Tuning an antibody against a GntR C-terminal domain

The target was a GntR C-terminal domain-containing protein from Enterobacteriaceae, possibly just one domain of it: MGKRQLDEINRIRYELELMAVALAVENLTPQDLAELQELLEKLQQAQEKGDMEQIINVNRLFRLAIYHRSNMPILCEMIEQLWVRMGPGLHYLYEAINPAELREHIENYHLLLAALKAKDKEGCRYCLAEIMQQNIAILYQQYNR

The starting binder was this antibody Fv: VH: QVQLQESGPGLVKPSETLSLTCTVSGFNVYDDDWHWVRQAPGKGLEWLGVILIFGGVNYNTPFTSRLTISVDTSKNQFSLKLSSVTAADTAVYYCARLRVSPSGHWGQGTLVTVSS VL: EIVLTQSPDFQSVTPKEKVTITCRASQSVSINIHWYQQKPDQSPKLLIKHISQLHSGIPSRFSGSGSGTDFTLTINSLEAEDAATYYCQQSNLSSSTFGQGTKLEIK

The predicted pose of the binder on its target:
Amino acid sequence: MGKRQLDEINRIRYELELMAVALAVENLTPQDLAELQELLEKLQQAQEKGDMEQIINVNRLFRLAIYHRSNMPILCEMIEQLWVRMGPGLHYLYEAINPAELREHIENYHLLLAALKAKDKEGCRYCLAEIMQQNIAILYQQYNR
Amino acid sequence: QVQLQESGPGLVKPSETLSLTCTVSGFNVYDDDWHWVRQAPGKGLEWLGVILIFGGVNYNTPFTSRLTISVDTSKNQFSLKLSSVTAADTAVYYCARLRVSPSGHWGQGTLVTVSS
Amino acid sequence: EIVLTQSPDFQSVTPKEKVTITCRASQSVSINIHWYQQKPDQSPKLLIKHISQLHSGIPSRFSGSGSGTDFTLTINSLEAEDAATYYCQQSNLSSSTFGQGTKLEIK
Repeated sequence: MGKRQLDEINRIRYELELMAVALAVENLTPQDLAELQELLEKLQQAQEKGDMEQIINVNRLFRLAIYHRSNMPILCEMIEQLWVRMGPGLHYLYEAINPAELREHIENYHLLLAALKAKDKEGCRYCLAEIMQQNIAILYQQYNR
Repeated sequence: QVQLQESGPGLVKPSETLSLTCTVSGFNVYDDDWHWVRQAPGKGLEWLGVILIFGGVNYNTPFTSRLTISVDTSKNQFSLKLSSVTAADTAVYYCARLRVSPSGHWGQGTLVTVSS
Repeated sequence: EIVLTQSPDFQSVTPKEKVTITCRASQSVSINIHWYQQKPDQSPKLLIKHISQLHSGIPSRFSGSGSGTDFTLTINSLEAEDAATYYCQQSNLSSSTFGQGTKLEIK
């Protein structure tokens, strides 16, 4: 995937996913939050084992479970299609991430879940933006070589 | 790896336009948020504005009529222009990458003096 | 517009002691409070992000806490090199604000 195509995908994802999280925070139930907590624990375990395919899969499940609560099925379909296009990029992301970046990545997911539990719409948007901007920074390292 | 460096005139006459450039190395300027912050002698930090990832600008309210922030992707730079300056605009000007993860990068700062 | 008010403005401190600096926001904020250290003639240095997350390479004697409108930077065993001015910062997706600063000097 070329840098220009990746730029376009990430720009669209940024807008759509920030919209989705802001809408979803109002609709998440205690059961949804418990399921998100379980997914975050699985993500941490997969990262400790270095299981890249599980990291990618659980990360996708965590994010999409949030967005599905936006109650906007067309928005969710668009987001899912963009995630499919990102597949090779997500592989690079988790191969390139160093231990300090990985710790920050996990902490940002914990912060996002805390904001979701608090019904903190602006905090959710902030945490997701931080996650996505960290991911963009790592992904774009492949074009500096 | 990421480094920021301010450049521009150290002296500007009152009523003229202060113009500074920040050169970014180790990262593509279009791919993140870039901020300008200033510090008058003996005073605290004052946020001026930002040019956001994917475009868009936002300026601190007192500066909205005088401030322009822009990017030049061909030179990997972003710039500040502040019009109609007075002695109150004398400060050290910093460019900075202030969105926190994975950031913490500031330029060295450049003193701009507004004087006749 | 969010205003950040730090306390105290100035403090003379003894090495090895615990130092606490507070930052109060004019309205409730989320996790987006950060702390910087600035020494004379130097650029600010990020210490703490997201209230309590220690930035890479920062000594563990620094810590942060708080919620809502009240946030705290703590130095648990002051070192001589910690003499500096400290700023809290609030950031959001499109803007930023700094507190007025707290200057620490060694007795």

The site was mostly helical. The heavy chain reached target Arg11, Tyr14 and the stretch from Gln133 to Tyr140, while the light chain gathered around target Tyr126 and extended to target Glu104, Leu111 and Asp120. Residues are numbered sequentially along each chain. All structures and binding effects here are model predictions, so experiments might tell a different story.

The first mutant, heavy-chain Phe54Asp, replaced a CDR-H2 ring that lay against target Arg11 and Tyr14. Its predicted affinity was far lower than that of the parent, meaning the best design so far. The aspartate found no lasting partner, and heavy-chain Ile53 lost target Gln133, although heavy-chain Pro102 picked up target Gln134. A negative charge can look attractive near an arginine, but it apparently could not replace a broad aromatic surface.

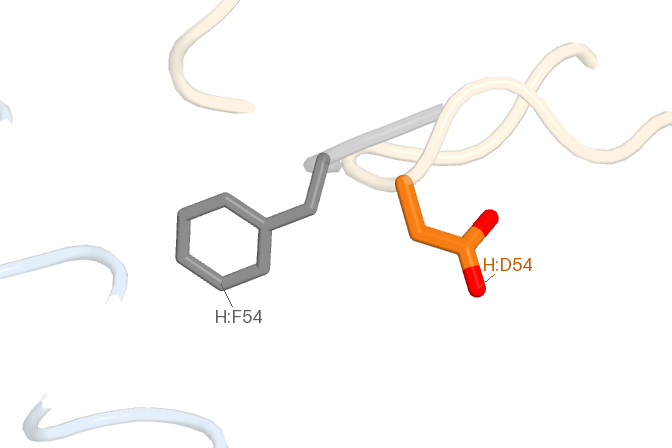
Heavy-chain Phe54Asp, with the old binder laid onto the new pose, shows the old side chain in gray and the new in orange, with no target residue (blue in other close-ups) near enough to draw. Each close-up shows one of several predicted models, with close polar atoms joined by dashes; the discussion ignores those that don't recur across predictions.

Light-chain Asn32Phe changed a CDR-L1 residue that rested on target Tyr126. This mutant underperformed in silico. The phenylalanine kept that contact and added target Glu122 and Gly123, but neighboring light-chain Ile31 lost target Cys127. The larger side chain may have disturbed how the loop sat.

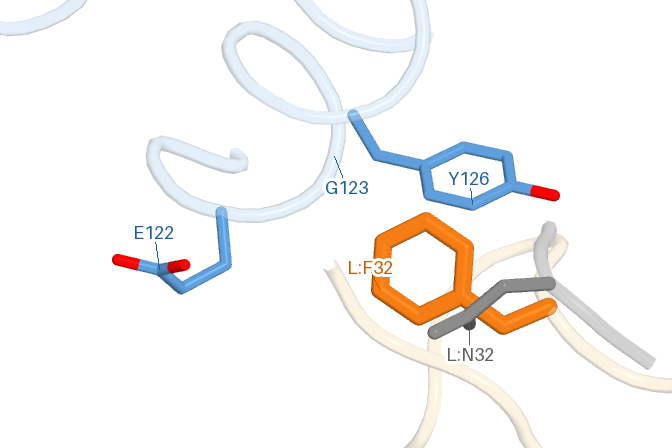
Light-chain Asn32Phe is shown with target Glu122, Gly123 and Tyr126.

In CDR-H3, heavy-chain Val100Pro replaced a valine that only grazed target Tyr126 and Glu130. Predicted affinity was higher, and this mutant became the parent. The proline settled against target Glu130 and Gln133. Its compact ring probably fitted the helix more closely, and its restricted backbone may also have steadied the loop.

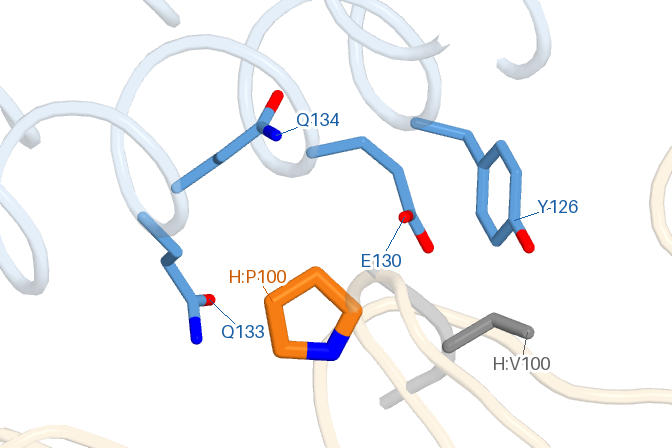
Heavy-chain Val100Pro is shown with target Tyr126, Glu130, Gln133 and Gln134.

Next door, heavy-chain Arg99Ile changed an arginine that hydrogen-bonded to target Gln133. The mutant was expected to be a far weaker binder. It could not be placed reliably on the target, so its contacts were unknown. Plausibly, a short, branched hydrocarbon lacked the reach and hydrogen-bonding groups that this polar patch called for.

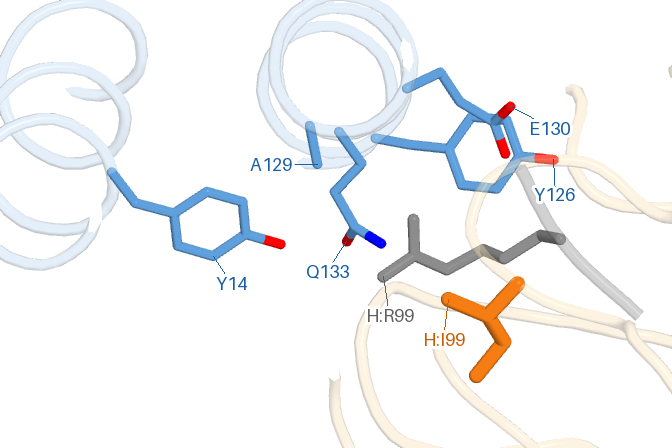
Heavy-chain Arg99Ile is laid onto the parent's pose, with target Tyr14, Tyr126, Ala129, Glu130 and Gln133.

Heavy-chain Tyr30Arg swapped out a CDR-H1 ring that leaned on target Lys3 and Tyr140. Predicted affinity was about the same, and the parent was kept. The arginine merely brushed target Asp7, while heavy-chain Phe54 gained contact with target Ile136. Either the tyrosine's packing contributed little, or the gain elsewhere offset its loss.

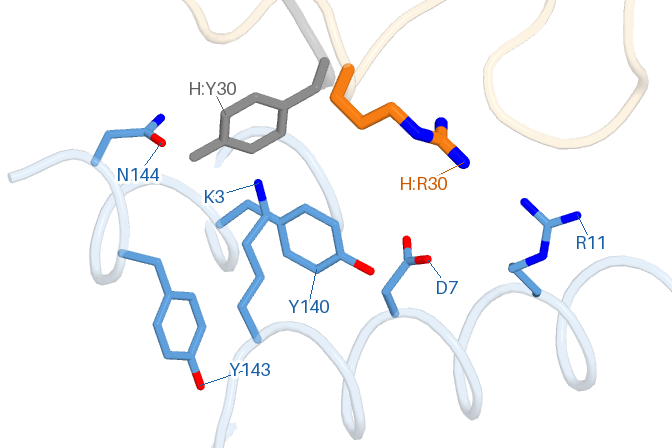
Heavy-chain Tyr30Arg is shown with target Lys3, Asp7, Arg11, Tyr140, Tyr143 and Asn144.

Light-chain Gln53Thr shortened a CDR-L2 side chain that skimmed target Glu107 and Leu111. It performed much like the parent in silico and was not carried forward. The threonine made no consistent contact, suggesting that the glutamine's glancing ones had been worth little.

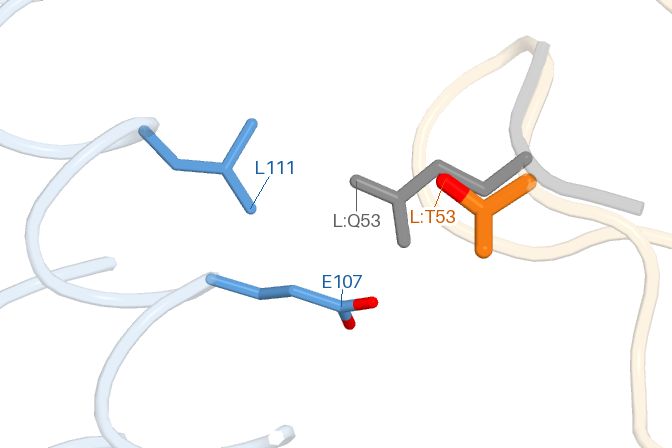
Light-chain Gln53Thr is shown with target Glu107 and Leu111.

In CDR-L3, light-chain Ser91Pro replaced a serine in faint contact with target Tyr126. The mutant outperformed the parent in silico and took its place, so both prolines now carried forward. The new ring packed against target Tyr126, probably offering it more nonpolar surface than serine had. The heavy-chain contacts shifted too. Its Asp31 gained a backbone hydrogen bond to target Gln133, its Phe54 reached target Ile136, and its Arg99 went from hydrogen bonding to packing with target Gln133. Meanwhile, heavy-chain Phe27 lost target Ala137 and heavy-chain Pro100 lost target Gln133. The benefit may therefore not have been purely local.

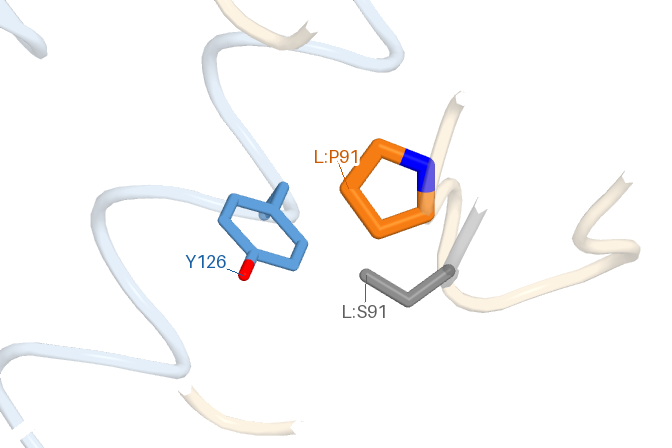
Light-chain Ser91Pro is shown with target Tyr126.

Light-chain Asn32Phe was then tried on this new parent, where the asparagine still rested on target Tyr126. This time predicted affinity was far lower. The ring touched target Gly123 and Tyr126, and light-chain His50 gained a hydrogen bond to that tyrosine. However, light-chain Ser30 lost its backbone hydrogen bond to target Asp120, light-chain Leu93 lost target Arg125, and heavy-chain Tyr30 lost target Tyr140. In both backgrounds, extra bulk here seemed to cost contacts elsewhere.

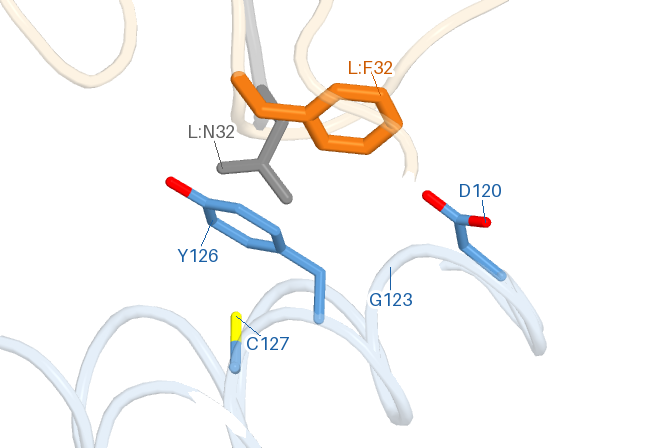
Light-chain Asn32Phe is shown with target Asp120, Gly123, Tyr126 and Cys127.

Light-chain Asn92Ser trimmed a CDR-L3 residue that sat against target Glu122. The mutant was expected to bind about as well as the parent, which stayed in place. The serine only grazed target Tyr126, and heavy-chain Asp31 lost its backbone hydrogen bond to target Gln133. Neither that bond nor the asparagine's packing appeared essential.

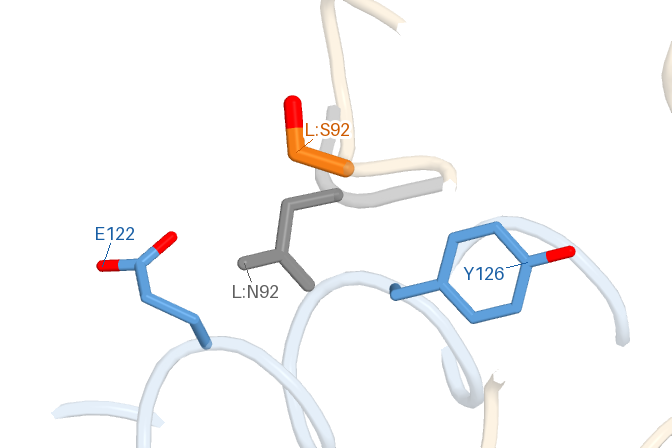
Light-chain Asn92Ser is shown with target Glu122 and Tyr126.

Heavy-chain Phe54Leu returned to the CDR-H2 ring, which by now touched target Asn10, Arg11, Tyr14 and Ile136 and had a backbone hydrogen bond to that arginine. The mutant underperformed in silico by a wide margin. Leucine retained only the packing with target Arg11 and Tyr14. Also gone were the salt bridge from heavy-chain Arg99 to target Glu130, the backbone bond from heavy-chain Asp31 to target Gln133, and the contact of heavy-chain Tyr30 with target Tyr140. Together with the aspartate result, this suggested that the position needed a large, flat ring, and that hydrophobicity alone was not enough.

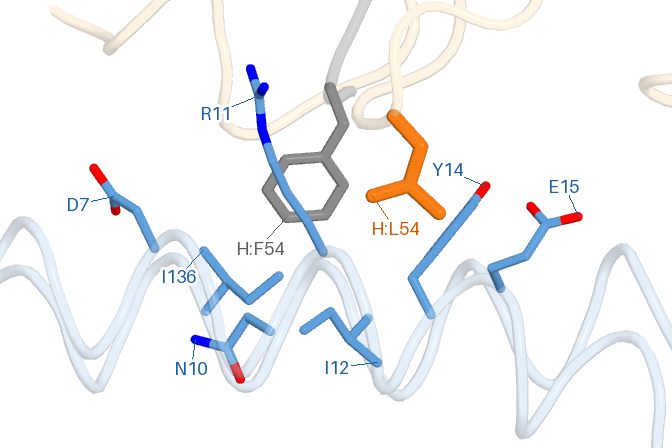
Heavy-chain Phe54Leu is shown with target Asp7, Asn10, Arg11, Ile12, Tyr14, Glu15 and Ile136.

Heavy-chain Ser101Thr added a methyl group to a CDR-H3 serine that hydrogen-bonded to target Glu104. Predicted affinity hardly moved, and the serine was retained. Threonine packed against the glutamate instead of bonding to it, while light-chain Ser94 gained a hydrogen bond to target Glu122. These changes may have roughly canceled.

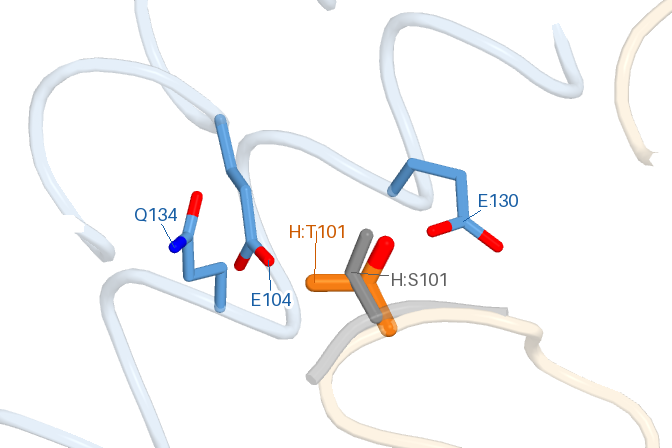
Heavy-chain Ser101Thr is shown with target Glu104, Glu130 and Gln134.

Heavy-chain Asn28Ser altered a CDR-H1 residue that just reached target Asn144. In silico it was about level with the parent and was set aside. The serine had no stable target contact, as might be expected at an edge position with little to lose.

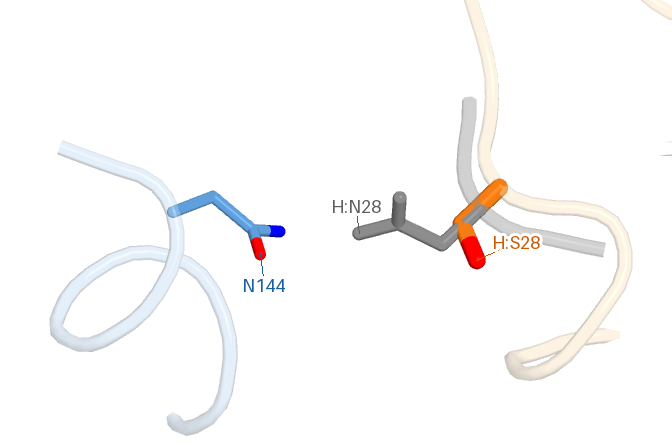
Heavy-chain Asn28Ser is shown with target Asn144.

Heavy-chain Phe27Asn replaced the adjacent ring, which had touched target Ala137 at the start but no longer had a regular partner. Predicted affinity was essentially unchanged, and the parent stood. The asparagine also stayed clear of the target, which probably explained the tolerance. Light-chain Ile31 lost target Cys127 here too, so that loss alone was unlikely to explain the first light-chain Asn32Phe result.

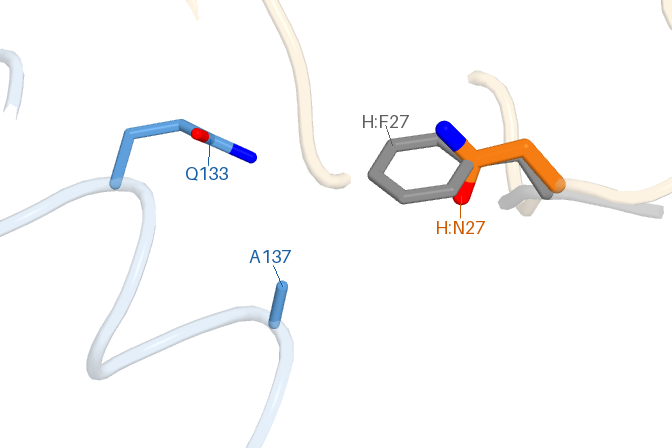
Heavy-chain Phe27Asn is shown with target Gln133 and Ala137.

Light-chain Pro91Phe put an aromatic ring in place of the proline lying against target Tyr126. The mutant was expected to be a comparable binder, and the proline stayed. Phenylalanine packed against the same tyrosine, suggesting that the earlier gain over serine owed more to nonpolar contact than to proline's rigidity.

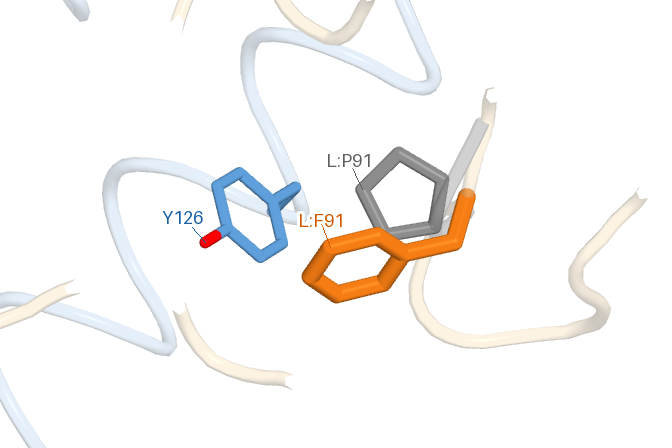
Light-chain Pro91Phe is shown with target Tyr126.

The best design overall carried heavy-chain Val100Pro and light-chain Ser91Pro. Its interface was modelled with confidence, and its predicted affinity was far higher than the starting antibody's. Its sequence was: VH: QVQLQESGPGLVKPSETLSLTCTVSGFNVYDDDWHWVRQAPGKGLEWLGVILIFGGVNYNTPFTSRLTISVDTSKNQFSLKLSSVTAADTAVYYCARLRPSPSGHWGQGTLVTVSS VL: EIVLTQSPDFQSVTPKEKVTITCRASQSVSINIHWYQQKPDQSPKLLIKHISQLHSGIPSRFSGSGSGTDFTLTINSLEAEDAATYYCQQPNLSSSTFGQGTKLEIK

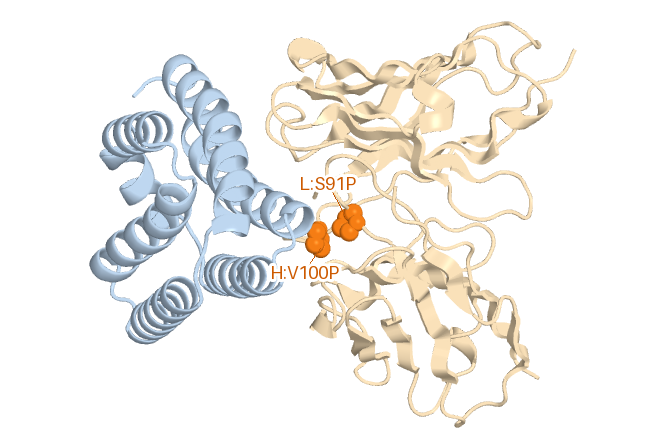
The whole final complex shows the target in pale blue and the binder in pale orange, with side chains that differ from the start as orange spheres.

For this target, the predictions favored an aromatic ring at heavy-chain 54 against target Arg11, Tyr14 and Ile136, and a long, positively charged arginine at heavy-chain 99 beside target Glu130 and Gln133. They preferred proline to valine at heavy-chain 100. Around target Tyr126, they favored nonpolar packing from light-chain 91, whether proline or phenylalanine, and the modestly sized asparagine at light-chain 32. Polar links from light-chain Ser30, His34 and Lys49 to target Asp120, Tyr126 and Glu104, respectively, were also present, though no mutation tested them.

Heavy-chain 27, 28, 30 and 101 and light-chain 53 and 92 each tolerated the one substitution tried, without predicted benefit. The changes to avoid, according to the predictions, were trading the heavy-chain 54 ring for a smaller aliphatic or acidic side chain, putting a short hydrophobic residue at heavy-chain 99, and adding a bulky ring at light-chain 32.